Scientist: What is the target, and how does the starting design sit on it?

Colleague: The target is a histidine phosphatase family protein from Caldilineaceae, a family named for its catalytic histidine.
Target sequence: MQLYLIRHAHTQAHTDVDAAAWTLSERGRQQALALAQAAFWPHVDRIVLSREAKTRLTIEPVLAKFKLPIVTDGRFDELHRGGWIADYSAHVAQAFAAPQTPAGAWESAADARQRFVSGIDALIDTYPHETIALVGHGLTLSLYRAHLLGQPTVKLADWQNLPFAAVALVEPQTHQLLSDFRAVG
Starting binder: MKLELTKEELEALKEAIAFIAAMEAIKTGKAHPKLSQSDVLADYNKKDYEEEMKAYSKFQKYLESK

The predicted pose of the binder on its target:
């Protein structure tokens, strides 16, 4: 199995709905259009999404060009968060540095990584010969990237600098990051 | 003083205003009950954020000149 990992495109914040229901911003719309021009799409057999609407919105222009089956799996949802945070970057750094310990009301980094890996293992078992494009989220993708690289913790800067609509190529059964995350536009 | 923005600066300003409005709505209890500060902040990229805040600062200076 070959796996393209994609961070969802930039979203527009809306105060009257849950963040899971946010739409793409104009920048996000341009990122999604650029993503649909990537040369790898003709080689993709299946799209995998989280349950959050932003992951589907990111590939809507792709679906206008290619008839691809879609699987939705909550194991690829963003790291679960809550509570008020005085310094967000410091809180993320704390969560990454102590992955077994929930940072306040947040899901622990280890739990988020474990459910993501479990979801990937299920894809390997079900679709062992497919090329899959998976659209996920910044914190979980950073955790999985660090896992593939044998890093015990995520480097904060690697998460901070991860572009929207960035694409990586991995071979998960061999723990290989074949091409690191790179912006499409 | 005139406010002159490139297309890129205008888009960054719109995102900055949306971000600030969301944070204020959460702080004052006017946002959707399930929307949290962490949701707004998790949708983050450092370069994008810096460009957004720079555009917002330029807009604030314009408003203060009026």
């Amino acid at each position: 199995m070959q796996l393209y990992l994609i961070r969802h495109a930039h979203t527009q914040a809306h105060t009257d709905v849950d963040a899971a229901a946010w739409t793409l911003s104009e920048r996000g719309r341009q990122q999604a259009l650029a993503l649909a021009q990537a040369a790898f799409w003709p080689h993709v057999d299946r799209i995998v999404l989280s349950r959050e609407a932003k992951t589907r919105l990111t590939i809507e222009p792709v679906l206008a060009k290619f008839k691809l089956p879609i699987v939705t799996d909550g194991r690829f949802d963003e790291l679960h968060r809550g509570g008020w945070i005085a310094d967000y970057s410091a809180h993320v750094a704390q969560a990454f540095a102590a992955p077994q310990t929930p940072a306040g009301a947040w899901e622990s980094a280890a739990d988020a990584r474990q459910r993501f890996v479990s979801g990937i293992d299920a894809l390997i078992d079900t679709y062992p010969h497919e090329t899959i494009a998976l659209v996920g989220h910044g914190l979980t993708l950073s955790l999985y990237r660090a896992h593939l690289l044998g890093q015990p913790t995520v480097k904060l800067a690697d998460w901070q600098n991860l572009p929207f609509a960035a694409v990586a190529l991995v071979e998960p059964q061999t723990h290989q990051l074949l091409s690191d995350f790179r912006a499409v536009g | 003083m005139k406010l002159e923005l490139t297309k890129e600066e205008l888009e960054a300003l719109k995102e900055a205003i949306a971000f600030i409005a969301a944070m204020e709505a959460i702080k004052t209890g006017k946002a959707h009950p399930k929307l949290s500060q962490s949701d707004v902040l998790a949708d983050y990229n450092k370069k994008d954020y810096e460009e957004e805040m720079k555009a917002y600062s330029k807009f604030q200076k314009y408003l203060e000149s009026k």
The binder is a 66-residue minibinder with three helices. Its first helix runs past the target's His10, Arg27 and Trp84. The following loop, around the binder's His32 and Leu35, lies along target residues 15 to 22. Helix 2 faces the target's Arg81, Trp84, Ile85, Tyr88 and Trp106. A second loop, binder residues 43 to 45, reaches His8, Thr11 and Phe164, and helix 3 brings acidic residues to Arg27. The structures are models, and the effects of mutations are likewise calculated from the modelled interfaces, not measured.

Scientist: Take S38Y + K47E + Y49H. In helix 2, Ser38 touches the target's Arg81 and Trp106, with hydrogen bonds to both. Lys47 and Tyr49, in helix 3, have no lasting contact. What happens?

Colleague: The mutant is predicted to boost binding, so it becomes the parent. Tyr38 now packs against the target's Arg81, Gly82, Gly83, Ile85, Tyr88 and Trp106, and its side chain hydrogen-bonds to Trp106 and the glycine backbones. Residues 47 and 49 still touch nothing. The larger aromatic surface probably helps, though the three mutations aren't separated.

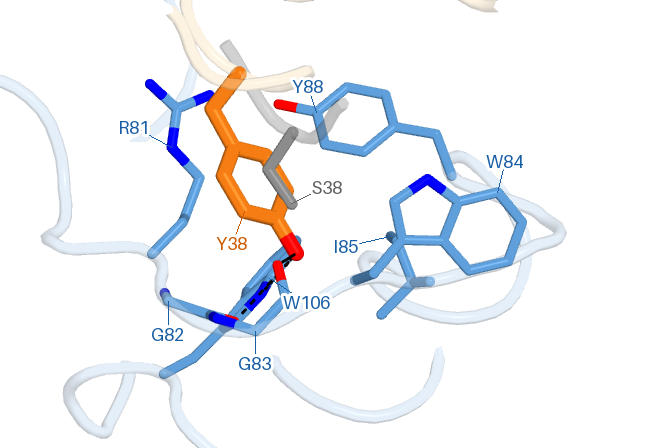
Close-up of S38Y with the old side chain in gray, the new one in orange and target residues in blue, including Arg81, Gly82, Gly83, Tyr88 and Trp106. In every panel, a dashed line is a polar contact in that particular model; some don't hold up in repeat predictions, and the text doesn't count them.

Scientist: Next, F19M + E52Q. Phe19 in helix 1 makes no steady contact, while Glu52 in helix 3 forms a salt bridge with the target's Arg27. Does the pair matter?

Colleague: It is expected to be a stronger binder, and both mutations are carried forward. That isn't obvious from the contacts: Gln52 only grazes the target's His10 and Arg27, and Met19 touches nothing. Elsewhere, the binder's Asp43 gains a salt bridge with the target's Lys54. The contacts don't show which mutation helps, or why.

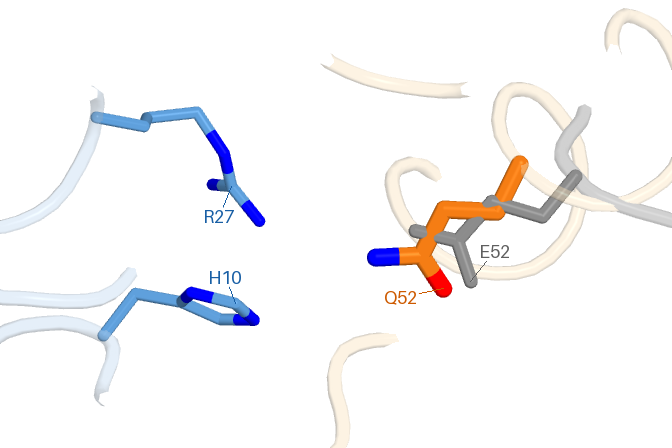
Close-up of E52Q beside the target's His10 and Arg27.

Scientist: Now L35M + D39F. Leu35, in the first loop, packs against the target's Thr15, Asp18, Ala19 and Trp22. Asp39, in helix 2, sits on Ala19 and Trp22.

Colleague: The modelled interaction gets much weaker, so the parent stays. Met35 keeps only Thr15 and Trp22, and Phe39 finds no stable partner on the target. Less packing in this corner is a likely factor, but the two mutations can't be told apart.

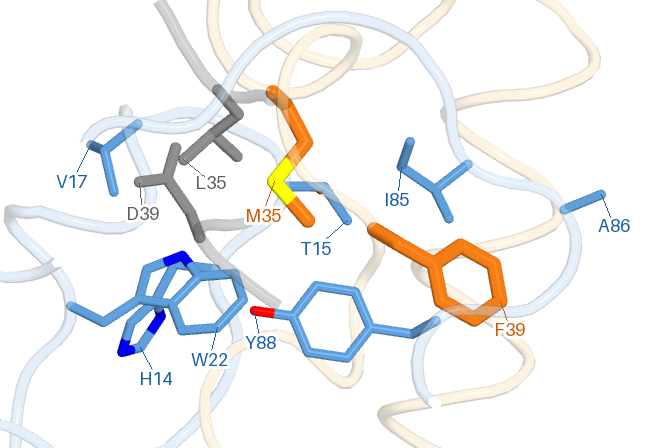
Close-up of L35M and D39F near the target's Thr15, Val17, Trp22 and Tyr88.

Scientist: What about A25N + Q37N + D43E? Ala25 in helix 1 packs on the target's Thr15, and Gln37 in helix 2 on its Trp84. Asp43, in the second loop, packs on His10 and Phe164, hydrogen-bonds to Thr11 and pairs with Lys54.

Colleague: This mutant is expected to be a weaker binder, and the parent is kept. Asn25 adds a hydrogen bond to the target's Thr15, and Asn37 one to the backbone of Ile85. Glu43 keeps Thr11 and Lys54 but loses His10 and Phe164. Tyr38 also drops its hydrogen bonds to Gly82, Gly83 and Trp106. The longer acid may fit less snugly, but nothing here isolates it.

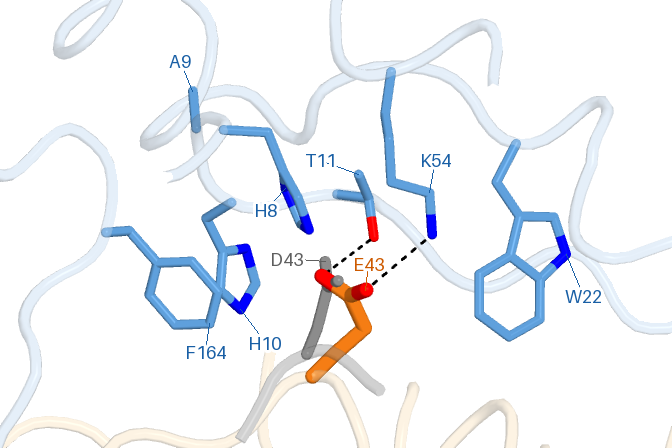
Close-up of D43E near the target's His10, Thr11, Lys54 and Phe164.

Scientist: Consider E15M + A31K + K46N. In helix 1, Glu15 forms a salt bridge with the target's Arg27 and packs on His10. Ala31 only brushes Thr15, and Lys46 pairs backbone to backbone with Gln160.

Colleague: The predicted effect is strongly negative, and the parent stands. The model doesn't settle on a reliable placement, so there are no new contacts to read. Methionine can't replace glutamate's charge opposite Arg27, which may contribute, but the three mutations remain entangled.

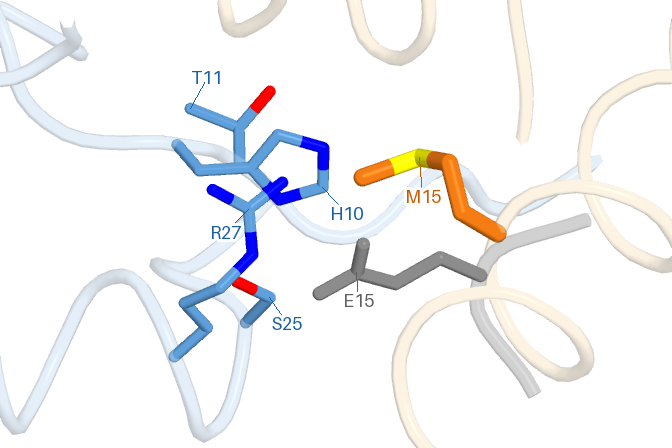
Close-up of E15M, laid onto the earlier design's pose, near the target's His10 and Arg27.

Scientist: Then D39Q alone. Asp39 packs on the target's Ala19 and Trp22, and glutamine is similar but uncharged and slightly longer.

Colleague: Even so, it is predicted to diminish binding severely, and the parent is unchanged. Gln39 still packs on both Ala19 and Trp22, so the contacts don't explain the drop. With only one mutation, though, the loss does belong to this position.

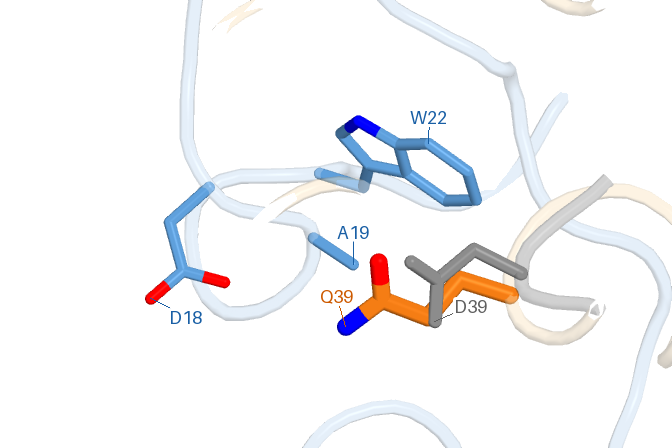
Close-up of D39Q near the target's Asp18, Ala19 and Trp22.

Scientist: How does A22R + K27P + Y38D do? In helix 1, Ala22 lightly touches the target's Ala13 and Thr15, and Lys27 packs on Trp84. Tyr38 has its broad contact with Arg81 through Trp106.

Colleague: The modelled interaction becomes far weaker, and the parent remains. No dependable complex forms in the model. Proline tends to disrupt helices, so K27P is a plausible contributor, but the trial can't separate it from the other two.

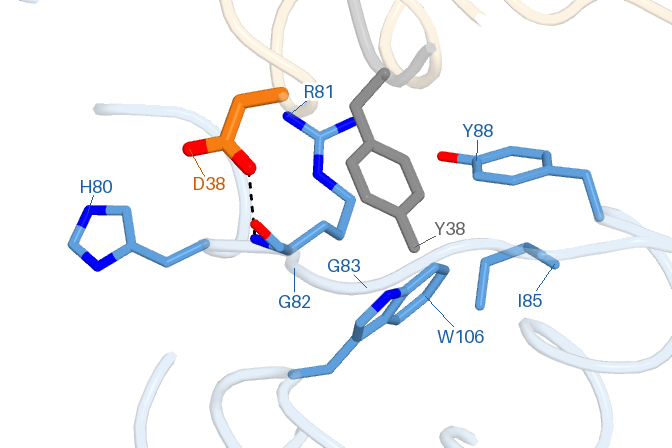
Close-up of Y38D near the target's Arg81, Gly82, Gly83, Tyr88 and Trp106.

Scientist: Y38F tests that tyrosine more gently. It removes only the hydroxyl, while Tyr38 both packs on the target and hydrogen-bonds to Gly82, Gly83 and Trp106.

Colleague: The predicted effect is close to neutral, so the mutation isn't adopted. Phe38 keeps all the packing partners and loses the side-chain hydrogen bonds. The ring's packing seems to carry enough of the interaction to make up for them.

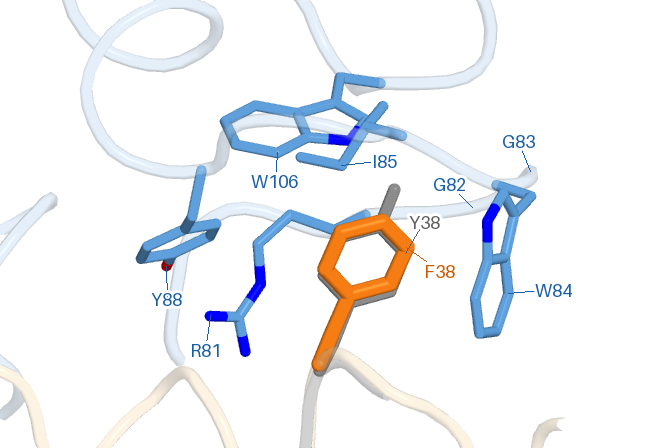
Close-up of Y38F near the target's Arg81, Gly82, Gly83, Ile85, Tyr88 and Trp106.

Scientist: Now A31I + D43E. Ala31, in the first loop, barely reaches the target's Thr15. Asp43 has its contacts with His10, Thr11, Lys54 and Phe164.

Colleague: It is expected to be a weaker binder, so the parent holds its place. Ile31 does pack on Thr15. Glu43 again keeps Thr11 and Lys54 but gives up His10 and Phe164, as in the earlier mutant carrying it. That repeat hints that aspartate's shorter reach suits this pocket better, though D43E is never tested alone.

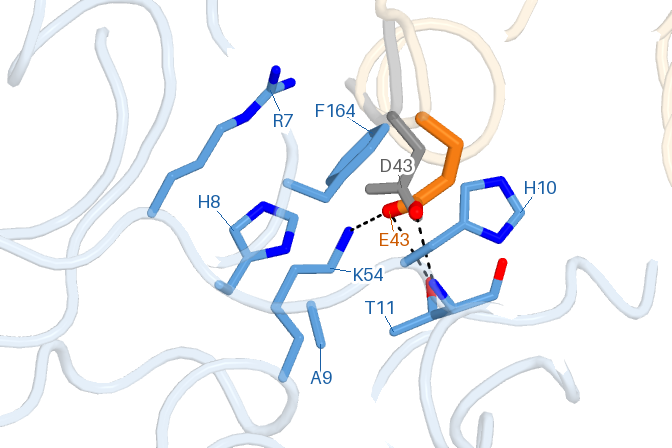
Close-up of D43E near the target's His8, His10, Thr11, Lys54 and Phe164.

Scientist: And L41A? Leu41, in helix 2, packs on the target's Tyr88.

Colleague: Binding is predicted to stay about level, and the parent is retained. Ala41 still packs on Tyr88, so the bulk of leucine appears to add little here.

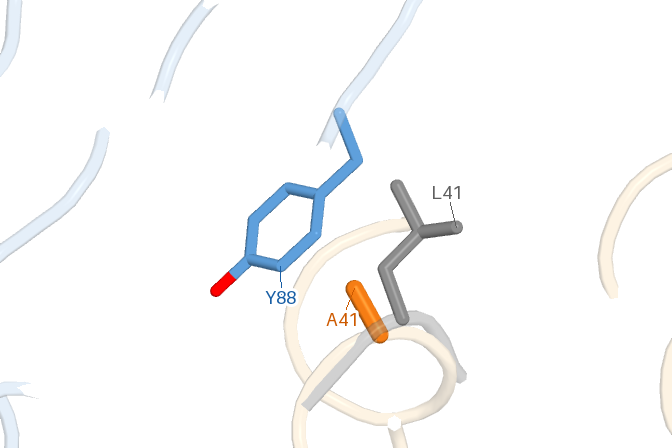
Close-up of L41A beside the target's Tyr88.

Scientist: Try L35I + K46N. Leu35 packs on the target's Thr15, Asp18, Ala19 and Trp22, and Lys46 holds Gln160 through its backbone.

Colleague: The predicted effect is negative, and the parent stays. Ile35 gains Val17 but loses Asp18 and Ala19. Asn46 keeps both the backbone pairing and the packing with Gln160. That makes the changed leucine contact the likelier cause, without proving it.

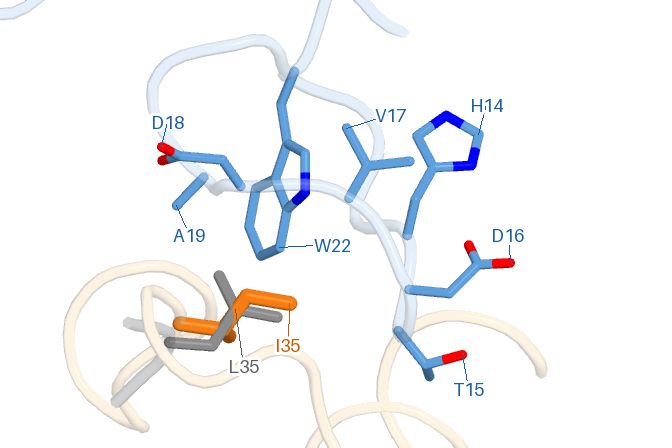
Close-up of L35I near the target's Thr15, Val17, Asp18, Ala19 and Trp22.

Scientist: What of K27L + H32Y + D39S? Lys27 packs on the target's Trp84. His32 pairs by backbone with Thr15 and packs on Asp16, Val17 and Asp18. Asp39 sits on Ala19 and Trp22.

Colleague: This one is predicted to diminish binding greatly, leaving the parent in place. The complex isn't modelled with any confidence, so the new side chains can't be interpreted. D39S may well contribute, since D39Q alone is also predicted to be very costly.

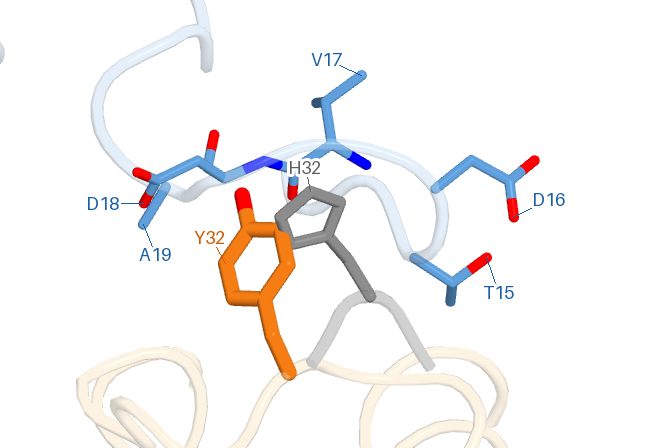
Close-up of H32Y, laid onto the earlier design's pose, near the target's Thr15, Asp16, Val17 and Asp18.

Scientist: Back to position 38 with A22V + Y38Q. Ala22 grazes the target's Ala13 and Thr15, and Tyr38 has its packing and hydrogen bonds.

Colleague: The modelled interaction is essentially unchanged, and the parent is kept. Val22 packs on Ala13, His14 and Thr15. Gln38 has fewer packing partners but keeps hydrogen bonds to Trp106 and the backbones of Gly82 and Gly83. Its polar side chain may offset some of the lost ring contact.

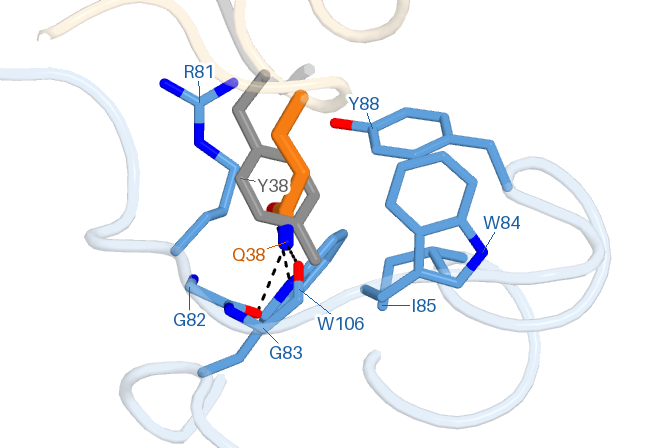
Close-up of Y38Q near the target's Gly82, Gly83, Ile85, Tyr88 and Trp106.

Scientist: And Y38N + D48E? Tyr38 is as before, and Asp48 in helix 3 forms a salt bridge with the target's Arg27.

Colleague: Again there is little predicted change, and the parent carries on. Asn38 packs only on Arg81 and Gly82, yet hydrogen-bonds to Gly83's backbone and Trp106. Glu48 keeps the Arg27 salt bridge and adds Gln31 and Phe164. Gains at 48 could be masking a loss at 38.

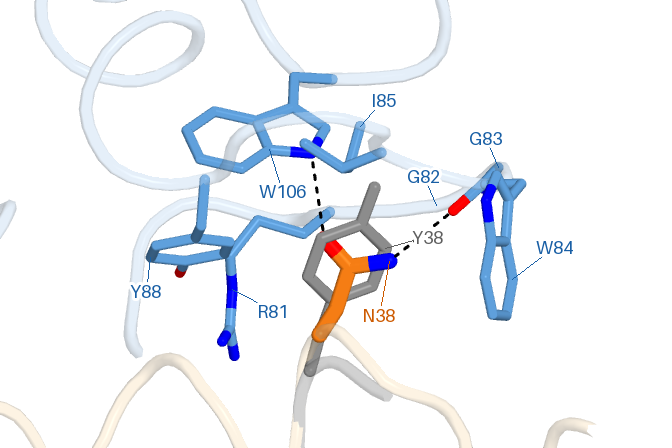
Close-up of Y38N near the target's Arg81, Gly82, Gly83 and Trp106.

Scientist: Next is K27E + A42L. Lys27 packs on the target's Trp84, and Ala42 in helix 2 hydrogen-bonds to Arg7 through its backbone.

Colleague: It is expected to be a much weaker binder, and the parent survives. Glu27 still packs on Trp84. Leu42 lies against Glu78 and Arg81, and the backbone bond to Arg7 is gone. A greasy side chain beside charged residues is a poor match, which may be part of the cost.

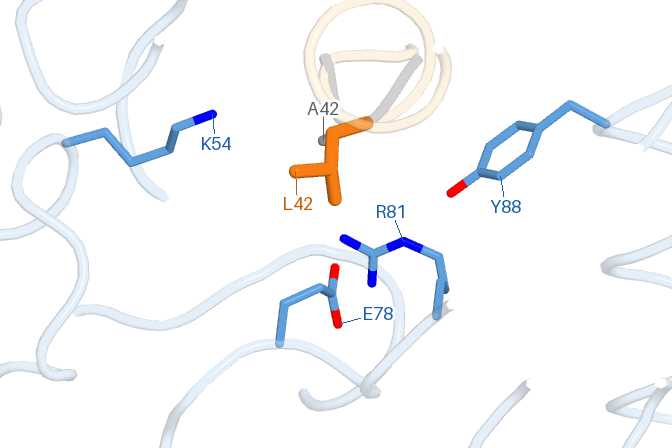
Close-up of A42L near the target's Glu78, Arg81 and Tyr88.

Scientist: Y44L + K46T, then. Tyr44, in the second loop, packs on the target's Trp159 and Gln160 and hydrogen-bonds to Arg7 by backbone. Lys46 pairs with Gln160.

Colleague: The modelled interaction gets far weaker, and the parent stays put. Leu44 keeps the Arg7 bond but swaps Trp159 and Gln160 for Tyr88. Thr46 keeps its contacts. Losing the aromatic side chain beside Trp159 is the likelier cause, though the two mutations come together.

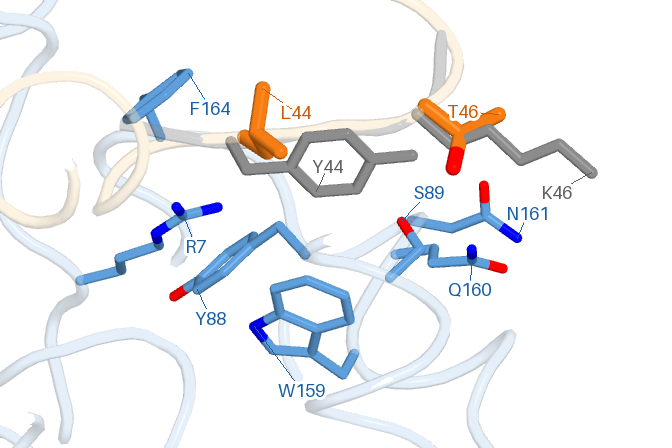
Close-up of Y44L and K46T near the target's Arg7, Tyr88, Trp159 and Gln160.

Scientist: How about E11V + N45L? Glu11, in helix 1, lightly touches the target's Glu26 and Arg27. Asn45 hydrogen-bonds to Leu162's backbone and packs on Phe164.

Colleague: The predicted effect is sharply negative, so the parent remains. The model gives no trustworthy arrangement. Leucine's side chain can't make asparagine's hydrogen bond, a plausible part of the loss, but E11V is not excluded.

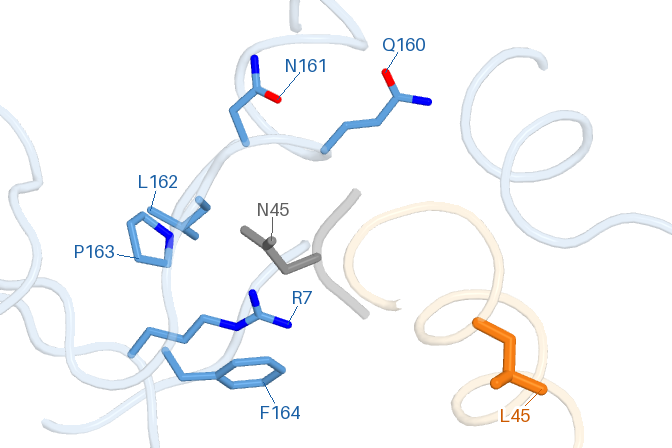
Close-up of N45L, laid onto the earlier design's pose, near the target's Leu162 and Phe164.

Scientist: Finally, D48Y alone. Asp48 forms a salt bridge with the target's Arg27, and tyrosine gives up that charge.

Colleague: It is predicted to boost binding, and it becomes the parent. Tyr48 packs on the target's His10, Arg27 and Phe164 and hydrogen-bonds to Gln31. The binder's Glu51 now forms a salt bridge with Arg27, so the wider aromatic contact probably comes without leaving that charge unpaired.

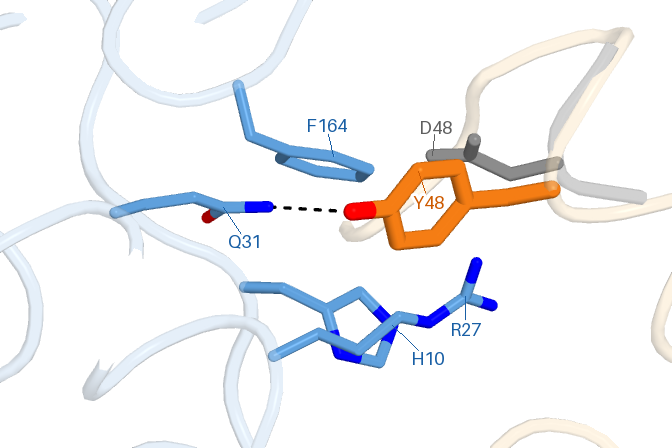
Close-up of D48Y near the target's His10, Arg27, Gln31 and Phe164.

Scientist: So which design finishes on top?

Colleague: This last one, which carries F19M, S38Y, K47E, D48Y, Y49H and E52Q. It is predicted to bind far more strongly than the starting design.
Final binder: MKLELTKEELEALKEAIAMIAAMEAIKTGKAHPKLSQYDVLADYNKEYHEEQMKAYSKFQKYLESK

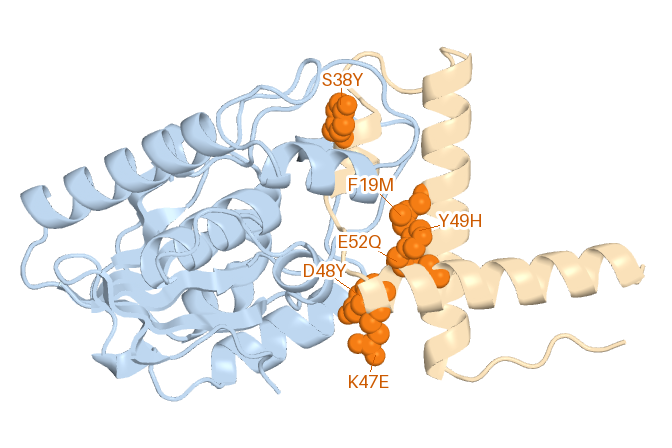
The whole final complex, with the target in pale blue, the binder in pale orange and the side chains that differ from the start as orange spheres.

Scientist: What does this target want from a binder?

Colleague: The predictions favor aromatic surface in two places. At position 48, tyrosine spans the target's His10, Arg27 and Phe164, and this is the clearest gain because it is tested alone. At 38, tyrosine or phenylalanine covers the Arg81 to Trp106 patch, and neutral polar residues seem tolerable, at least alongside other mutations.

Scientist: And which positions are best left alone?

Colleague: Keep aspartate at 39: glutamine alone is predicted to be very costly, for reasons the contacts don't reveal. With less certainty, because mutations are combined, keep leucine at 35 against Trp22, aspartate at 43 near Thr11 and Lys54, tyrosine at 44 by Trp159 and asparagine at 45 for Leu162's backbone. Acidic residues facing Arg27 look useful, though no single one is shown to be essential: E52Q sits in an improved mutant, and D48Y improves on its own. Position 41 tolerates alanine. Avoid proline within helix 1 and greasy bulk at 42, both sensible cautions rather than isolated findings.